Mutating an antibody Fv against a Flammeovirga UPF0033 domain-containing protein

Target, the UPF0033 domain-containing protein from Flammeovirga: MESPELKKLDCSSLNCPMPIVKIAKAIKTMEIGEQVEVVATDPAFKADVEAWIRKTGHKMISFVEEGKSKTTVIEKTK

Starting Fv, with heavy (HC) and light (LC) chains each numbered sequentially: VH: QVQLVQSGAEVKKPGSSVKVSCKASGYSLSRGYIEWVRQAPGQGLEWMGIILPIVGETDYNQRFKGRVTITADESTSTAYMELSSLRSEDTAVYYCARYLLGSRAGLDLWGQGTLVTVSS VL: DIVMTQTPLSLSVTPGQPASISCRSSQSLLASDGRTYLHWYLQKPGQSPQLLIYEVSNRFSGVPDRFSGSGSGTDFTLKISRVEAEDVGVYYCMQDTQQPVTFGQGTKLEIK

Computed backbone of the complex, before any changes:
Amino acid sequence: MESPELKKLDCSSLNCPMPIVKIAKAIKTMEIGEQVEVVATDPAFKADVEAWIRKTGHKMISFVEEGKSKTTVIEKTK
Amino acid sequence: QVQLVQSGAEVKKPGSSVKVSCKASGYSLSRGYIEWVRQAPGQGLEWMGIILPIVGETDYNQRFKGRVTITADESTSTAYMELSSLRSEDTAVYYCARYLLGSRAGLDLWGQGTLVTVSS
Amino acid sequence: DIVMTQTPLSLSVTPGQPASISCRSSQSLLASDGRTYLHWYLQKPGQSPQLLIYEVSNRFSGVPDRFSGSGSGTDFTLKISRVEAEDVGVYYCMQDTQQPVTFGQGTKLEIK
């Protein structure tokens, strides 16, 4: 896997739109090319984060669902 | 009675700035994006930029080269678009429109438009 | 920037007859999530644009079923099965797959 330490965000207790708020704040502190792994359980999370990715132009590296748990890796591109 | 209500028409001189407001009512401004689109007389639609008000995150059409600033005030449920260094080519109707997070629909609600006339 | 090209730019239709509007994009509108963010708007005379069709073929709430959208990749079509007087206005396609958001030039629909 990636050799640099992967930043992690736990949004599993949050409901729409708060996971997006947390991701957006984290991205501001990151360098271009850095990645963050985000975990959420809100049913709306996939639709929200896909919209946010499309609107911002950041890159979704992966999205995996297991039960209620949704995990995505996002790369800052700008 | 979900609506976006914009400020009134303005007449401006070249080189000045204009700030157009867009007040949301009947829904929470924190639930999505506000996007700004303009239309010159007899012309098509041109996207200017976007804000996610709950975060203050913005992005702009590079065609405007930093002349556009989009802001929002959640306490007043109002978004703003400011266009600086106005030119006659900026004469247009300016629209705000919403995109709700989690919605599949595109820009599903538009303000009534604000005519900005730039003339000497 | 993705260039959106509409044809025709103007059309005049006898009430009750069909109308068809083409929209082509300079590159594919298929996003990495497998969805195509191509939308259609109608701007009636003196009004703001209003959403008709989202994501190629989905009618927005309240839009009559005589409106339909189709297409994929770079080629899209809006059809009106029977044009009515209230359908007069300018039709725009729009892509929201990548920024900047871009619109077609518009197609003015008139009643003959």
């Amino acid at each position: 896997m990636e050799s640099p330490e992967l930043k992690k965000l736990d949004c599993s207790s949050l409901n729409c739109p708060m996971p997006i708020v947390k991701i957006a704040k984290a991205i501001k502190t990151m360098e271009i090319g850095e990645q963050v792994e985000v975990v959420a359980t809100d049913p709306a999370f996939k639709a929200d984060v896909e919209a946010w990715i499309r609107k911002t132009g950041h890159k979704m590296i992966s999205f995996v669902e297991e039960g209620k748990s949704k995990t995505t890796v996002i790369e800052k591109t700008k | 009675q979900v609506q976006l209500v914009q400020s009134g028409a303005e007449v401006k001189k070249p080189g000045s700035s204009v700030k157009v407001s867009c007040k949301a009512s009947g829904y929470s401004l924190s639930r999505g994006y506000i996007e700004w689109v303009r239309q010159a007389p007899g012309q098509g639609l041109e996207w200017m930029g976007i804000i996610l008000p709950i975060v203050g995150e913005t992005d702009y059409n590079q065609r405007f080269k930093g002349r556009v600033t989009i802001t929002a005030d959640e306490s007043t449920s109002t978004a703003y678009m400011e266009l600086s260094s106005l030119r006659s080519e900026d004469t247009a109707v300016y629209y705000c429109a919403r995109y709700l997070l989690g919605s599949r629909a595109g820009l599903d609600l538009w303000g009534q438009g604000t005519l900005v006339t730039v003339s000497s | 920037d993705i260039v959106m090209t509409q044809t025709p730019l103007s059309l005049s239709v006898t009430p009750g007859q069909p109308a068809s509007i083409s929209c082509r994009s300079s590159q594919s509108l298929l996003a990495s999530d497998g969805r195509t963010y191509l939308h259609w708007y109608l701007q009636k005379p003196g009004q703001s644009p209003q959403l008709l069709i989202y994501e190629v073929s989905n009618r927005f709430s309240g839009v009559p079923d005589r409106f339909s959208g189709s297409g994929s990749g770079t080629d899209f079509t809006l059809k009106i099965s029977r044009v009515e007087a209230e359908d007069v206005g300018v039709y725009y396609c729009m892509q929201d797959t990548q920024q900047p958001v871009t619109f077609g030039q518009g197609t003015k629909l008139e009643i003959k």

All structures and binding effects here were predicted from modelled interfaces, not measured.

Round 1. HC L101I changed a CDR-H3 leucine that rested against target Asp48. Compared with the baseline, the starting Fv, it produced looser predicted binding. The isoleucine met target Pro17 and Ile20 instead, while HC Val55 left target Val21 for Lys25 and Lys28. Branching closer to the backbone may have shifted the fit.

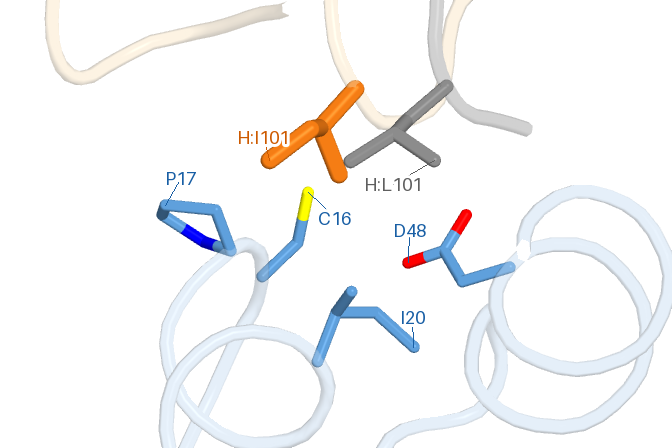
HC L101I (old side chain gray, new orange) with target Cys16, Pro17, Ile20 and Asp48 (blue). These views use one predicted model apiece and draw its polar contacts as dashes; only those that persist from model to model count as bonds in the text.

Round 2. In HC Y33Q/L52Y/L101S, the original residues respectively lay against target Lys55, grazed Ile20 and Trp52, and contacted Asp48. The prediction flagged a possible large affinity loss. No reliable binding arrangement emerged, so the contacts could not explain it.

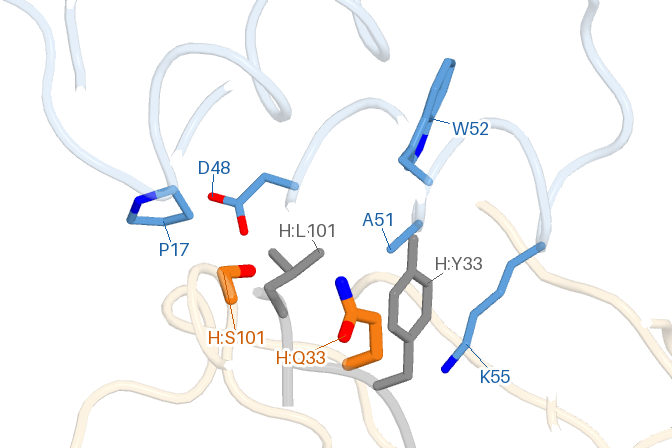
HC L101S and Y33Q with target Pro17, Asp48, Trp52 and Lys55.

Round 3. HC Y99I replaced a CDR-H3 tyrosine that hydrogen-bonded to target Arg54 and leaned on Lys55. Its predicted affinity came out behind the baseline. Isoleucine only brushed target Lys55 and has no hydroxyl to offer Arg54, so both reach and polarity probably mattered.

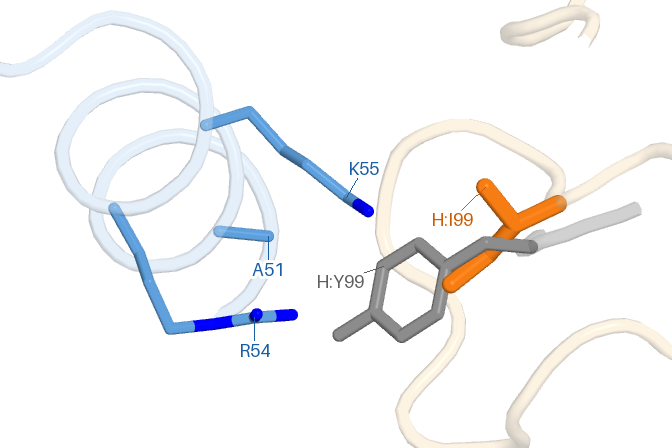
HC Y99I with target Ala51, Arg54 and Lys55.

Round 4. LC D96G removed a CDR-L3 aspartate that formed salt bridges with target Arg54 and Lys55, plus a backbone hydrogen bond to Arg54. By prediction, this variant may well bind about as tightly as the baseline, which was retained. The backbone bond survived, and new contacts, including a hydrogen bond from LC Tyr37 to target Arg54, perhaps offset the lost bridges.

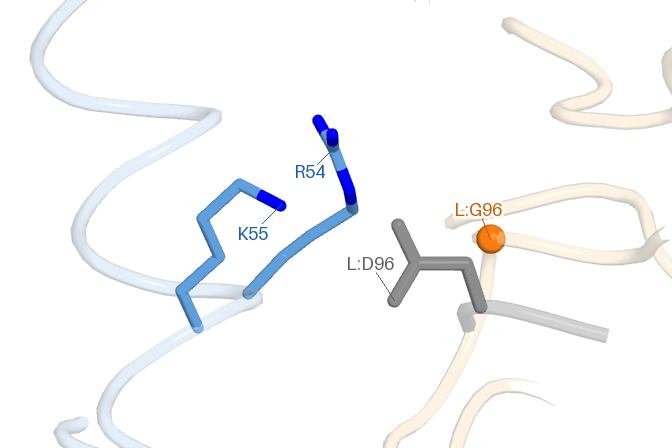
LC D96G with target Arg54 and Lys55.

Round 5. LC D96S put serine in place of the same salt-bridging aspartate. Compared with the baseline, it produced looser predicted binding. As with glycine, the backbone bond stayed and the LC Tyr37 bond appeared, but here HC Tyr99 lost its hydrogen bond to target Arg54. That could explain the difference, whereas the missing charge alone could not.

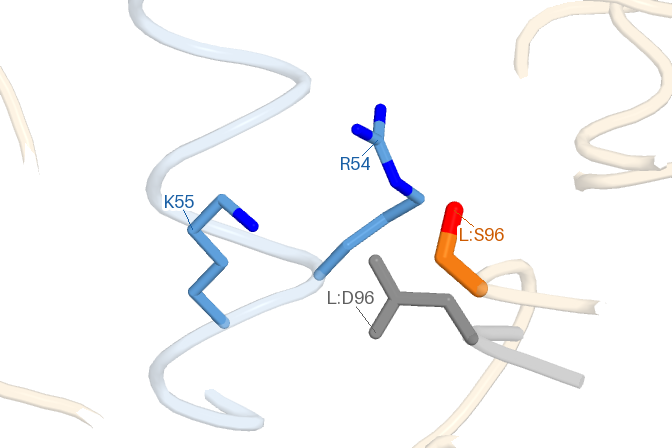
LC D96S with target Arg54 and Lys55.

Round 6. HC Y33F came with LC Y37T/D96Q, changing the tyrosines against target Lys55 and Arg54, respectively, and the aspartate bridging both. The prediction flagged a possible steep drop in affinity. The complex could not be modelled with confidence. Disturbing several partners of this basic pair at once may have left too little to compensate.

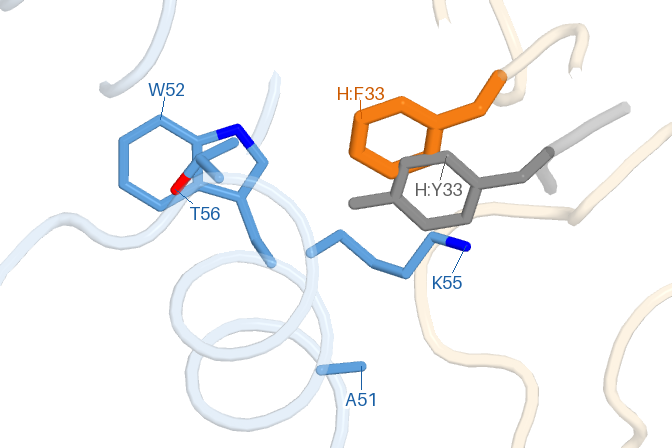
HC Y33F with target Ala51, Trp52, Lys55 and Thr56.

Round 7. HC G102K/R104Y came with LC Q99I. HC Gly102 had made a backbone hydrogen bond to target Asp48, HC Arg104 had no stable partner, and LC Gln99 had bonded to the backbone of target Lys55. Predicted affinity came out ahead, and this variant became the baseline. HC Lys102 kept the backbone bond and added packing against target Cys16 and Ala44. HC Tyr104 lay on target Ala47, hydrogen-bonding to its backbone and to Glu50, while LC Ile99 rested on target Lys55. Broader CDR-H3 coverage plausibly helped, though this round isolated no single mutation.

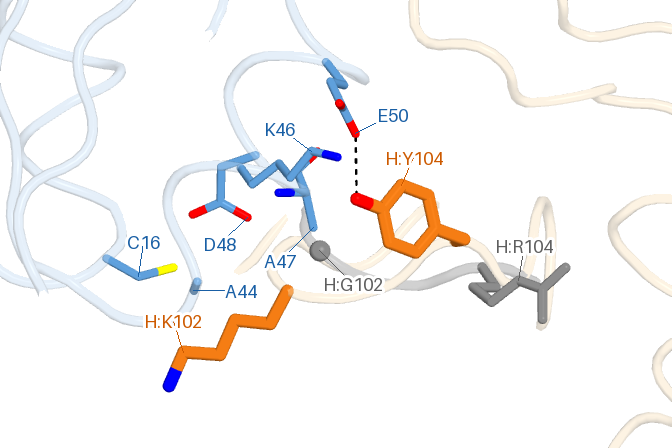
HC G102K/R104Y with target Cys16, Ala44, Ala47, Asp48 and Glu50.

Round 8. HC Y104R reverted only the tyrosine that engaged target Ala47 and Glu50. By prediction, this variant may well bind less tightly than the baseline. Arginine still touched target Ala47 but made neither hydrogen bond, suggesting that tyrosine contributed by combining ring packing with polar contacts.

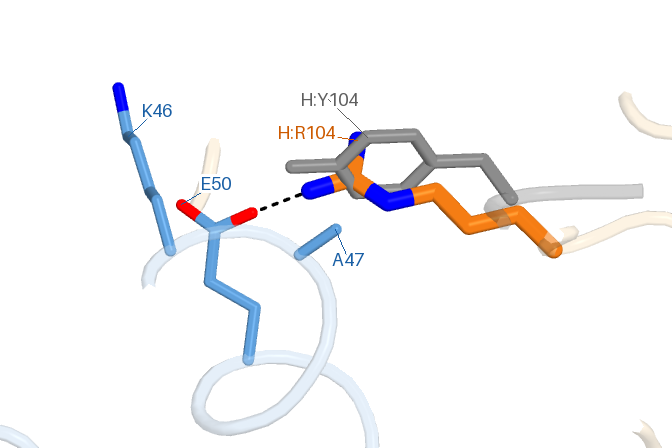
HC Y104R with target Lys46, Ala47 and Glu50.

Round 9. HC D59Y replaced a CDR-H2 aspartate paired with target Lys78. Compared with the baseline, it produced looser predicted binding. Tyrosine settled against target Thr56, apparently a poor trade for the salt bridge.

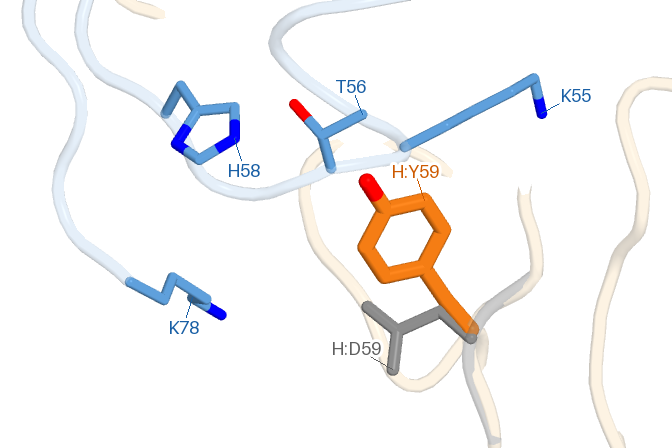
HC D59Y with target Lys55, Thr56, His58 and Lys78.

Round 10. HC R31M changed a CDR-H1 arginine with no lasting target contact. The prediction flagged a possible affinity gain, and the mutation joined the baseline. Methionine reached target Cys16 and Pro17, a largely nonpolar stretch of loop that likely suited a flexible, greasy side chain better than a charged one.

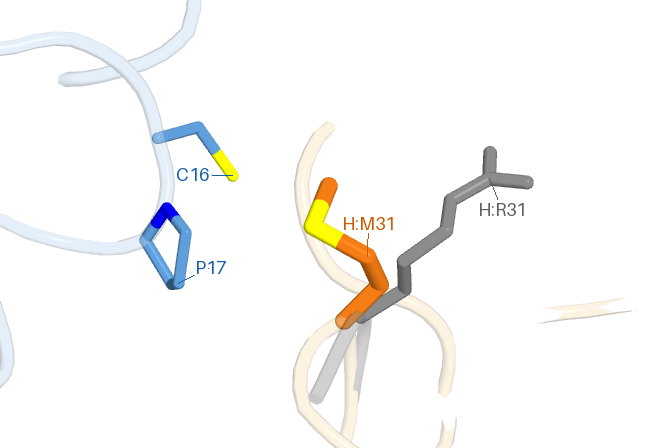
HC R31M with target Cys16 and Pro17.

Round 11. HC L100P/L101F/A105L altered CDR-H3. Of the three old residues, only HC Leu101 consistently touched the target, by then at Cys16, Pro17 and Asp48. Predicted affinity came out ahead of the baseline, and all three mutations were carried forward. Phenylalanine kept the same partners and the other two gained none, so the contacts did not explain the gain. A stiffer loop or fuller packing might have contributed.

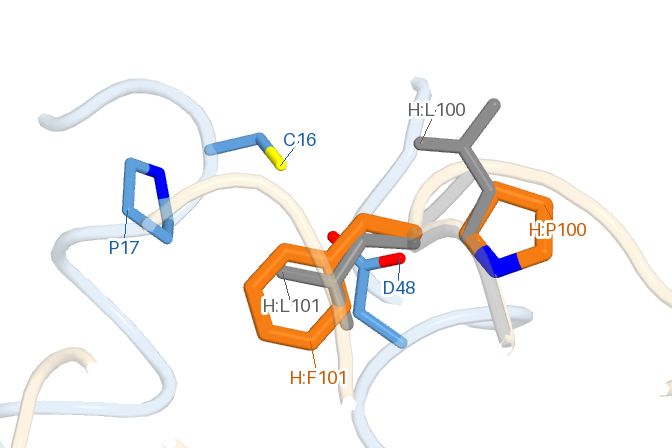
HC L100P/L101F with target Cys16, Pro17 and Asp48.

Round 12. HC Y33Q, this time alone, replaced the CDR-H1 tyrosine lying against target Lys55. By prediction, this variant may well bind far less tightly than the baseline. Glutamine merely skimmed target Ala51 and Lys55, suggesting that the lysine's long aliphatic stem needed the ring's broad face. This may also have contributed to the loss in round 2.

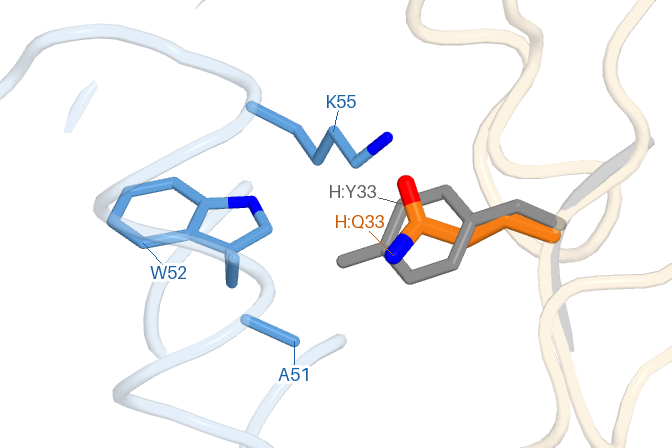
HC Y33Q with target Ala51, Trp52 and Lys55.

Round 13. HC F101W/Y104R came with LC D96E. The phenylalanine had covered target Cys16, Pro17 and Asp48, the tyrosine Ala47 and Glu50, and the aspartate Arg54 and Lys55. Compared with the baseline, the combination produced much looser predicted binding. Tryptophan additionally reached target Ile20, but arginine lost Glu50 and glutamate held only Lys55. HC Met31 also lost target Cys16, and HC Lys102 lost target Ala44. The larger ring may have displaced its neighbours, though its effect was not isolated.

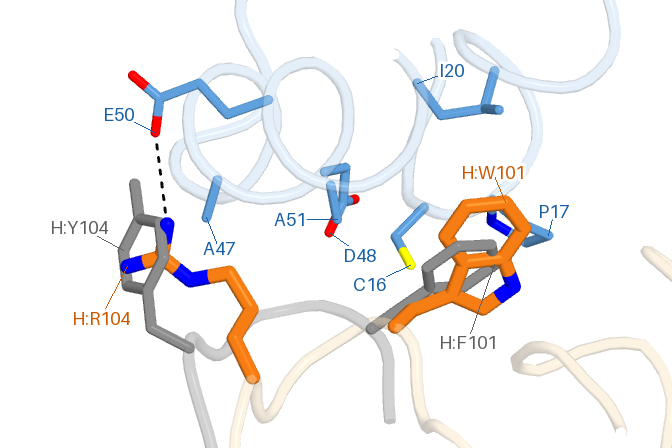
HC F101W/Y104R with target Cys16, Pro17, Ile20, Ala47, Asp48 and Glu50.

Round 14. HC M31R/F101L/Y104R reverted two residues on target Cys16 and Pro17, along with the tyrosine on Ala47 and Glu50. Predicted affinity came out behind the baseline. HC Arg31 only grazed target Cys16, while HC Leu101 kept the phenylalanine's partners. HC Arg104 formed a salt bridge with target Glu50 but sat near the similarly charged Lys46. Lost packing and that repulsion may have outweighed the bridge.

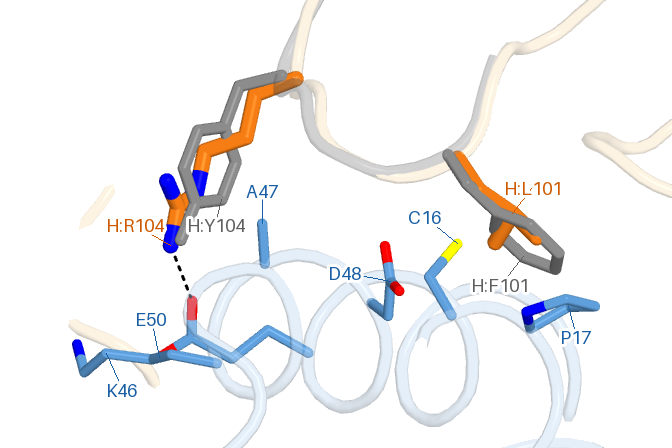
HC F101L/Y104R with target Cys16, Pro17, Lys46, Ala47, Asp48 and Glu50.

Round 15. HC Y33R/E35L/E57R replaced the ring against target Lys55, the glutamate paired with that lysine, and the glutamate hydrogen-bonded to target Trp52. The prediction flagged a possible large affinity loss. Modelling found no dependable placement, but removing acids and adding arginines near a lysine would be expected to turn attraction into repulsion.

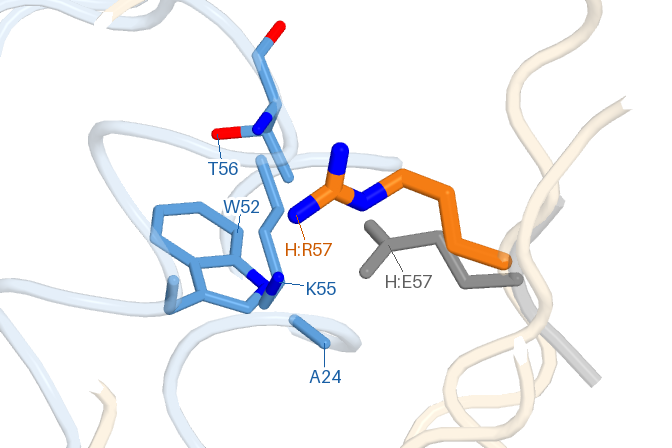
HC E57R, overlaid on the earlier design's pose, with target Ala24, Trp52, Lys55 and Thr56.

The best design was the one from round 11, carrying HC R31M/L100P/L101F/G102K/R104Y/A105L and LC Q99I. Its interface was modelled with confidence, and its predicted binding was far better than that of the starting Fv.

Final sequence: VH: QVQLVQSGAEVKKPGSSVKVSCKASGYSLSMGYIEWVRQAPGQGLEWMGIILPIVGETDYNQRFKGRVTITADESTSTAYMELSSLRSEDTAVYYCARYPFKSYLGLDLWGQGTLVTVSS VL: DIVMTQTPLSLSVTPGQPASISCRSSQSLLASDGRTYLHWYLQKPGQSPQLLIYEVSNRFSGVPDRFSGSGSGTDFTLKISRVEAEDVGVYYCMQDTQIPVTFGQGTKLEIK

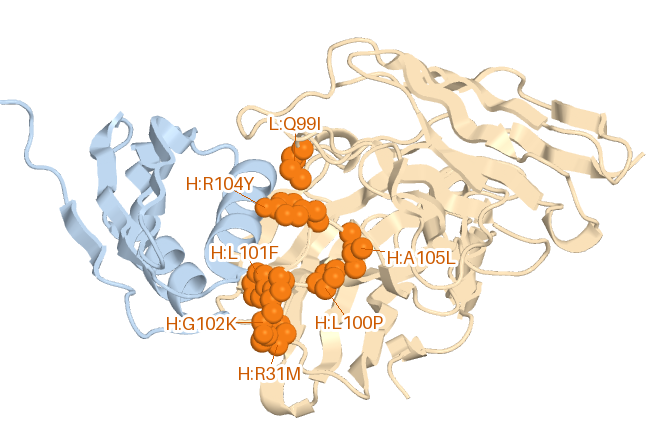
The final complex, with the target pale blue, the binder pale orange and side chains changed from the start as orange spheres.

For this target, the predictions favor surrounding its helical Arg54 and Lys55 with aromatic and acidic side chains. HC Tyr33 and HC Tyr99 had the clearest support, while HC Glu35 and LC Tyr37 were changed only in combinations. LC position 96 tolerated glycine in place of aspartate, but lost ground with serine. HC position 59 preferred aspartate to tyrosine, although its salt bridge was absent from the final model.

The predictions also favor nonpolar cover over target Cys16 and Pro17, supplied by HC Met31 alongside HC Phe101, and a tyrosine at HC 104 to engage target Ala47 and Glu50. They argue against replacing the rings at HC 33 and 99 with smaller side chains, isoleucine at HC 101, arginine at HC 31 or 104, and probably extra positive charge near target Lys55.